Q: The target is an HTH cro/C1-type domain-containing protein: MNSKKTILLPKYQKIFEQIGENIKLARKRRKLTTEQVSERAGIHRATLYRIEKGDPAVAIGHYFNVFRVLNLQNDFLKLAVDDEFGRKLQDLDLL

The starting binder is an antibody Fv: VH: EVQLVESGGGLIQPGGSLRLSCSASEFTISDYRMTWVRQAPGKGLEWVSIITSTGRIDYADSVKGRFSISRDDSRNTLYLQMNSLRAEDTAVYYCARDIMGGADLESPDNQQIWGQGTMVTVSS VL: QSALTQPPSASGSPGQSVTISCTGTRSDIGDGDIVSWYQQHPGKAPKLIISEDSTLQSGVPARFSGSKSGNRASLTVSGLQTEDEADYYCSSYDDKTDEDVFGTGTKVTVL

What is the site like?

A: It is largely helical and rich in charges, including Lys14, Glu17, Lys24, Glu35, Arg45 and Lys53. Binder residues carry HC or LC for heavy or light chain, unlabelled residues are the target's, and numbering is sequential along each chain. All structures and binding effects here are computed, so confirming them would take experiments.

Q: What would you expect from LC p.Glu52Ile with LC p.Asp95Ala?

A: Expect weaker binding. Both mutations replace acids with nonpolar side chains, but neither this candidate nor the start docks convincingly, so contacts cannot explain the decline. The start remains the template, the design we build on.

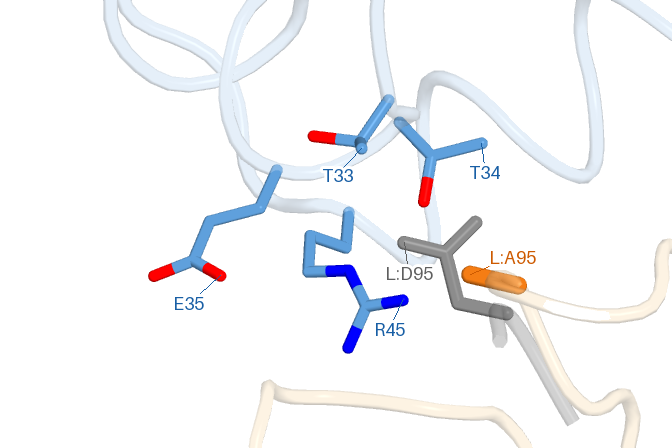
LC p.Asp95Ala, old side chain gray and new orange, with target Thr34, Glu35 and Arg45 in blue. Throughout, dashed lines are the polar contacts of just the one model drawn; a bond that most other predictions lack is treated as absent in the text.

Q: Is HC p.Met100Gln with HC p.Gly101Tyr bad news for binding?

A: No, predicted binding rises, and this becomes the template. A credible pose emerges, with HC Tyr101 in CDR-H3 resting against Lys53 and Asp55, while HC Gln100 grazes Pro10 and Gln13. A ring offers surface that glycine lacks, though either mutation could be responsible.

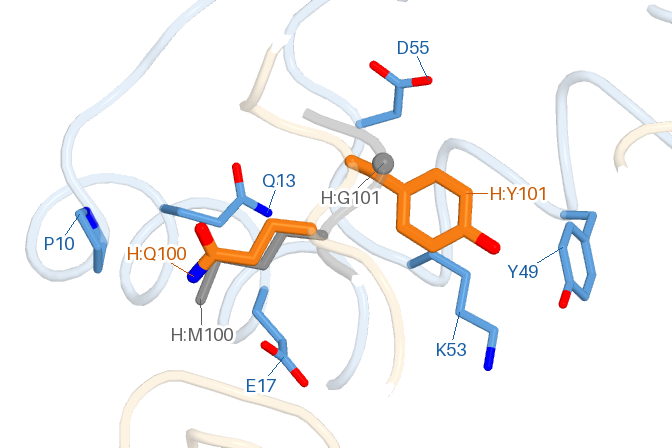
HC p.Gly101Tyr and HC p.Met100Gln with target Pro10, Gln13, Lys53 and Asp55.

Q: Does combining HC p.Arg33Tyr, LC p.Asp28His and LC p.Asp33Gly compromise binding relative to the template?

A: No, it is a large predicted improvement, and all three carry forward. In CDR-H1, HC Arg33 forms a salt bridge with Glu17 but sits near the positive Lys53. Tyrosine lies against that lysine instead, plausibly relieving repulsion, and HC Asp98 gains a salt bridge to it. In CDR-L1, LC Gly33 gives up the aspartate's bridge to Arg45, while LC position 28 has no lasting contact either way. The gain belongs to the group.

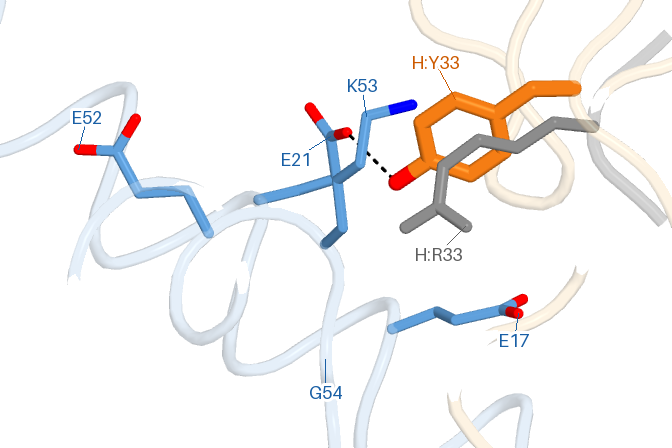
HC p.Arg33Tyr with target Glu17, Glu21 and Lys53.

Q: If we make HC p.Tyr33Trp and HC p.Tyr101Gly, do we lose affinity?

A: Yes, predicted affinity falls sharply, and the pose becomes uncertain. Both template tyrosines touch Lys53, and HC Tyr101 also meets Arg50 and Asp55. Enlarging one ring while deleting the other probably disrupts that fit.

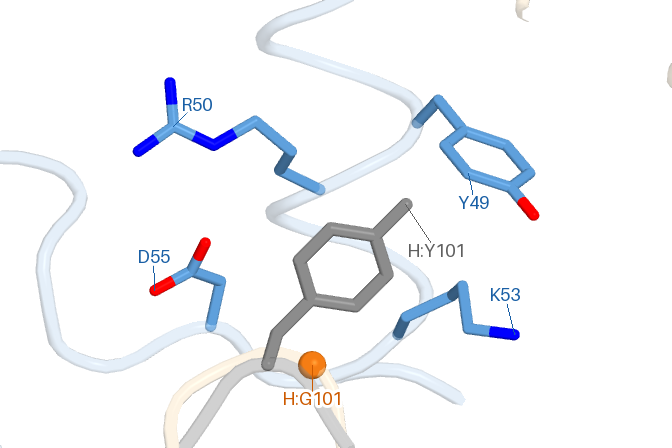
HC p.Tyr101Gly with target Arg50, Lys53 and Asp55.

Q: Should I prioritize a candidate with HC p.Asp98Glu, LC p.Ser27His and LC p.Asp98Gln?

A: No, modelled binding is far weaker, with no reliable placement. In the template, HC Asp98 pairs with Lys53, LC Ser27 makes a backbone hydrogen bond to Arg45, and LC Asp98 in CDR-L3 bridges Arg27 and Lys28. Neutralizing an acid beside that basic patch may be costly, but the effects cannot be separated.

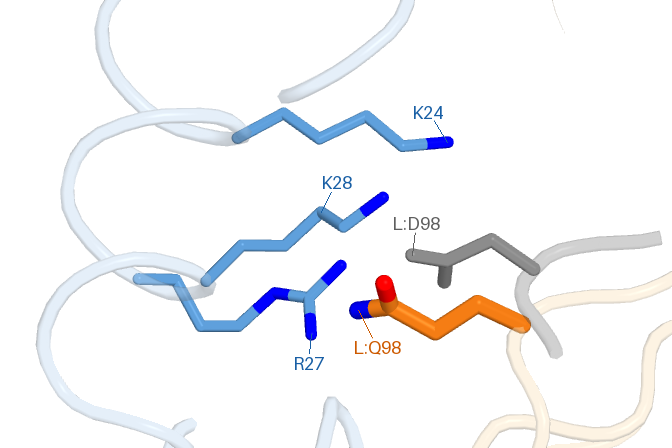
LC p.Asp98Gln, overlaid on the template's pose, with target Lys24, Arg27 and Lys28.

Q: Is HC p.Asp98Tyr with HC p.Gly102Lys expected to increase affinity?

A: No, a large decrease is expected, and no clear pose remains. The template's HC Gly102 hydrogen-bonds backbone to backbone with Leu8 and also bonds to Gln13. Such a close approach may leave little room for lysine, while the other mutation removes the charge facing Lys53.

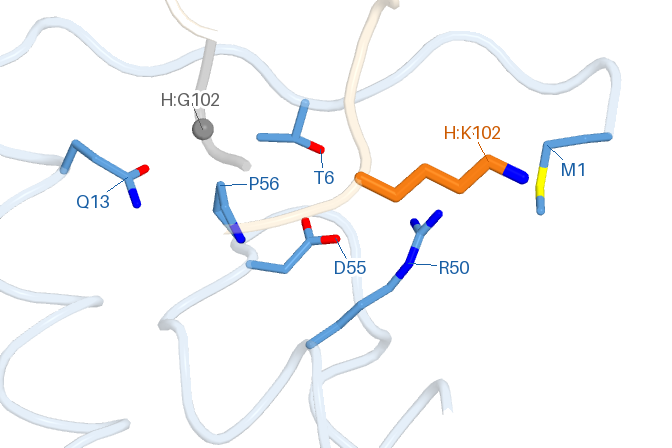
HC p.Gly102Lys, overlaid on the template's pose, with target Thr6, Gln13 and Asp55.

Q: What would you expect from HC p.Asp98Gln alone?

A: Expect roughly unchanged binding, so the template stays. Glutamine loses the salt bridge to Lys53, which therefore looks dispensable. New contacts, including HC Tyr33 against Glu17 and HC Gln100 against Gln13, may compensate.

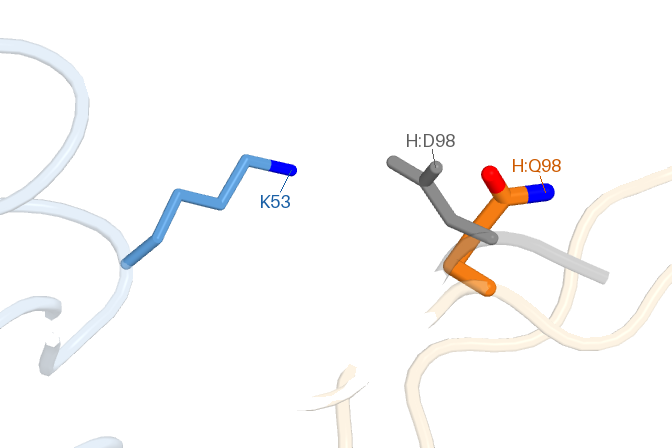
HC p.Asp98Gln with target Lys53.

Q: Is HC p.Tyr33Trp by itself bad news?

A: Yes, predicted binding suffers. Tryptophan still leans on Lys53, but LC Asp95 loses a hydrogen bond to the Glu35 backbone and LC Asp98 its bridge to Arg27. Perhaps the bulkier ring shifts the binder. The drop is milder than when HC p.Tyr101Gly accompanies it, suggesting that HC Tyr101 matters too.

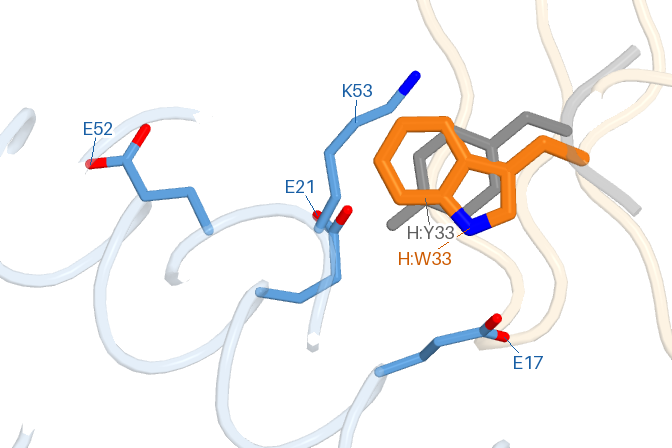
HC p.Tyr33Trp with target Glu17, Glu21 and Lys53.

Q: Do HC p.Ser30Ala, HC p.Ser53Gly and HC p.Asp98Glu together compromise binding?

A: Yes, severely, according to the prediction. HC Ala30 gains a backbone hydrogen bond to Lys14, but HC Asp31 loses its salt bridge there, and HC Glu98 fails to hold Lys53. In CDR-H2, both the HC Ser53 hydrogen bond to Glu17 and the HC Thr54 contact with it disappear. Since the Lys53 bridge seems expendable, a loosened grip on Lys14 and Glu17 is a plausible cause.

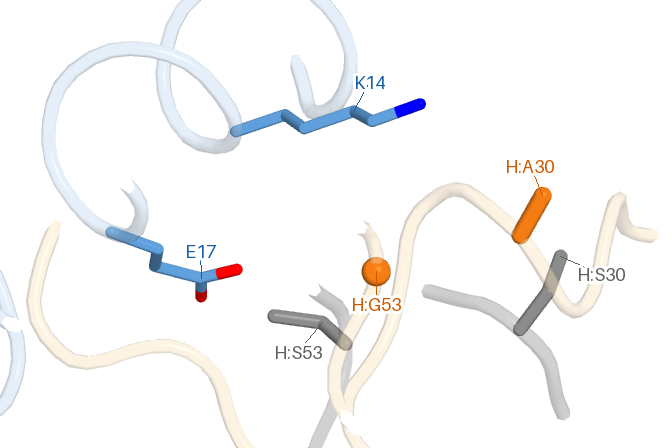
HC p.Ser53Gly and HC p.Ser30Ala with target Lys14 and Glu17.

Q: If we make HC p.Asp98Asn, HC p.Gly102Asp and LC p.Asp98Arg, do we lose affinity?

A: Yes, computed affinity drops steeply, and the candidate has no dependable pose. Besides removing the charge opposite Lys53, these mutations add a side chain where the backbone meets Leu8 and put a positive charge where an acid pairs with Arg27 and Lys28. Crowding and repulsion could both contribute.

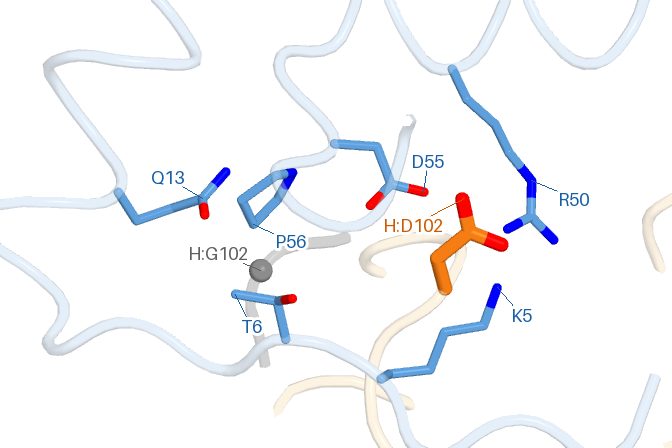
HC p.Gly102Asp, overlaid on the template's pose, with target Thr6, Gln13 and Asp55.

Q: Should I prioritize HC p.Arg56Ser with HC p.Asp104Ser and LC p.Ile34Gly?

A: No, predicted binding is much weaker, and the docking is unresolved. In the template, HC Arg56 forms a salt bridge with Glu21, HC Asp104 touches Ile7, and LC Ile34 sits against Arg45, Ala46 and Tyr49. Shrinking all three presumably strips contact from separate patches at once.

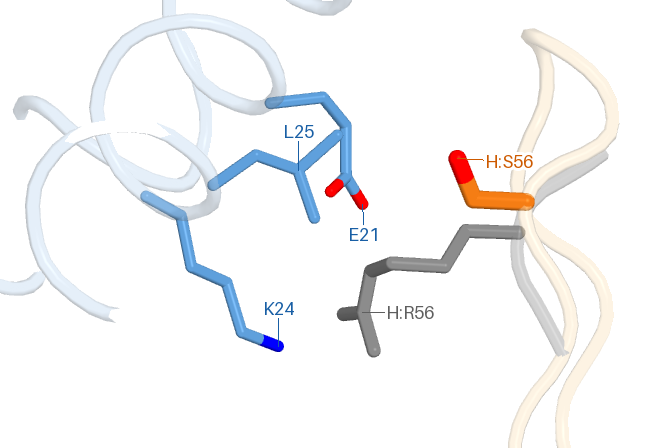
HC p.Arg56Ser with target Glu21, Lys24 and Leu25.

Q: Is LC p.Glu52Gln expected to increase affinity?

A: No, a decrease is expected. This CDR-L2 glutamate forms a salt bridge with Arg50, whereas the similarly sized glutamine finds no stable partner, which points to the charge. HC Tyr101 also trades Arg50 for Tyr49, and HC Asp98 loses its bridge to Lys53.

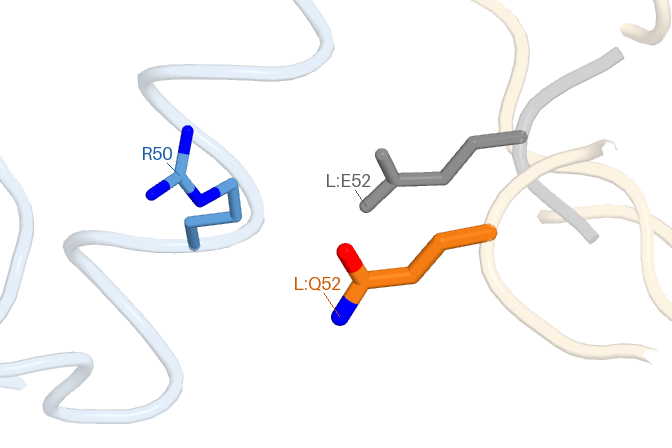
LC p.Glu52Gln with target Arg50.

Q: What would you expect from LC p.Ile34Phe?

A: Expect stronger binding, making this the new template. Phenylalanine meets the same Arg45, Ala46 and Tyr49 as isoleucine, but its broad ring may cover that helical surface more fully. Elsewhere, HC Ser30 gains a backbone hydrogen bond to Lys14.

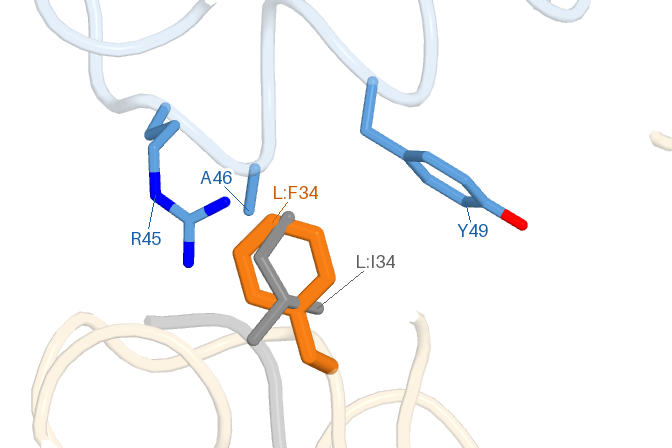
LC p.Ile34Phe with target Arg45, Ala46 and Tyr49.

Q: Are HC p.Ser30Tyr, HC p.Asp31Asn and HC p.Leu105Ser together bad news?

A: Yes, modelled binding suffers badly, leaving no trustworthy pose. The template holds Lys14 through that HC Ser30 bond and an HC Asp31 salt bridge, while HC Leu105 rests on Lys5. Added bulk, lost charge or lost nonpolar surface could each be to blame.

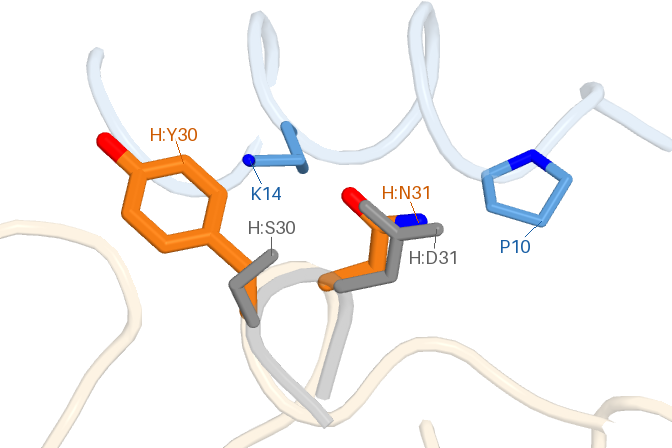
HC p.Ser30Tyr and HC p.Asp31Asn, overlaid on the template's pose, with target Pro10 and Lys14.

Q: Does LC p.Arg26His compromise binding relative to the template?

A: Yes, it is predicted to weaken it. Arginine's salt bridge with Glu35 becomes a hydrogen bond, and HC Ser30 loses its bond to Lys14. The shorter, mostly neutral histidine is probably a poorer partner for the acid.

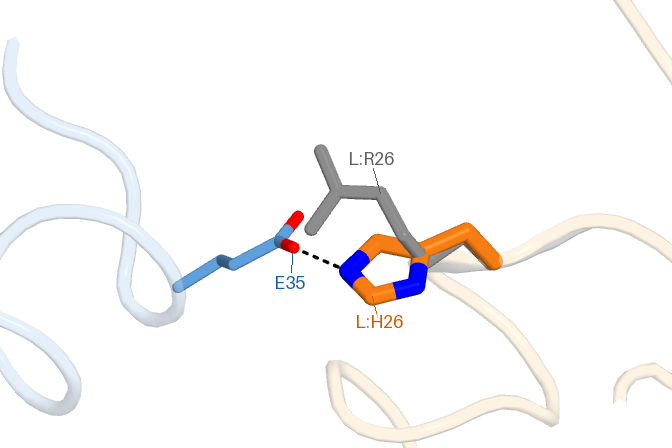
LC p.Arg26His with target Glu35, the template overlaid on the candidate's pose.

Q: Which design comes out best overall?

A: The one carrying HC p.Arg33Tyr, HC p.Met100Gln, HC p.Gly101Tyr, LC p.Asp28His, LC p.Asp33Gly and LC p.Ile34Phe: VH: EVQLVESGGGLIQPGGSLRLSCSASEFTISDYYMTWVRQAPGKGLEWVSIITSTGRIDYADSVKGRFSISRDDSRNTLYLQMNSLRAEDTAVYYCARDIQYGADLESPDNQQIWGQGTMVTVSS VL: QSALTQPPSASGSPGQSVTISCTGTRSHIGDGGFVSWYQQHPGKAPKLIISEDSTLQSGVPARFSGSKSGNRASLTVSGLQTEDEADYYCSSYDDKTDEDVFGTGTKVTVL

It is predicted to bind far better than the start, with moderate confidence in its interface.

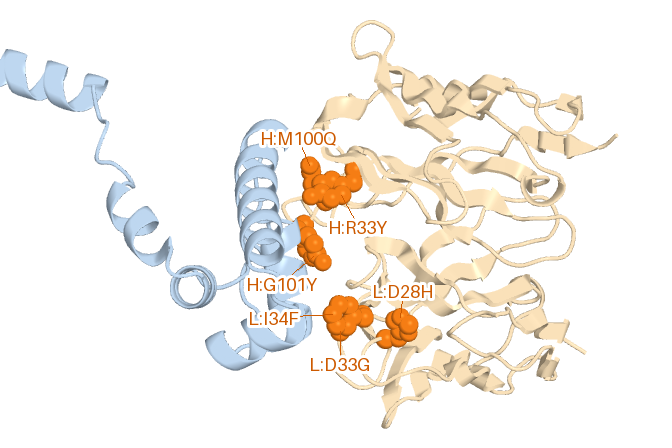
The final complex, target pale blue and binder pale orange, with side chains that differ from the start as orange spheres.

Q: What does this target want from a binder?

A: The predictions favor aromatic rings at three positions: HC Tyr33 and HC Tyr101 around Lys53, and LC Phe34 over Arg45, Ala46 and Tyr49. They also favor a positive LC Arg26 opposite Glu35 and an acidic LC Glu52, although the latter's bridge to Arg50 is not evident in the final model.

Less directly, combined mutations support keeping HC Gly102 for the backbone bond to Leu8, HC Ser53 for Glu17, HC Arg56 for Glu21, and the acids HC Asp31 for Lys14 and LC Asp98 for Lys24 and Lys28. HC Asp98 tolerates glutamine. The predictions argue against oversizing the ring at HC position 33, shrinking several contact residues together, or neutralizing the charges at LC positions 26 and 52.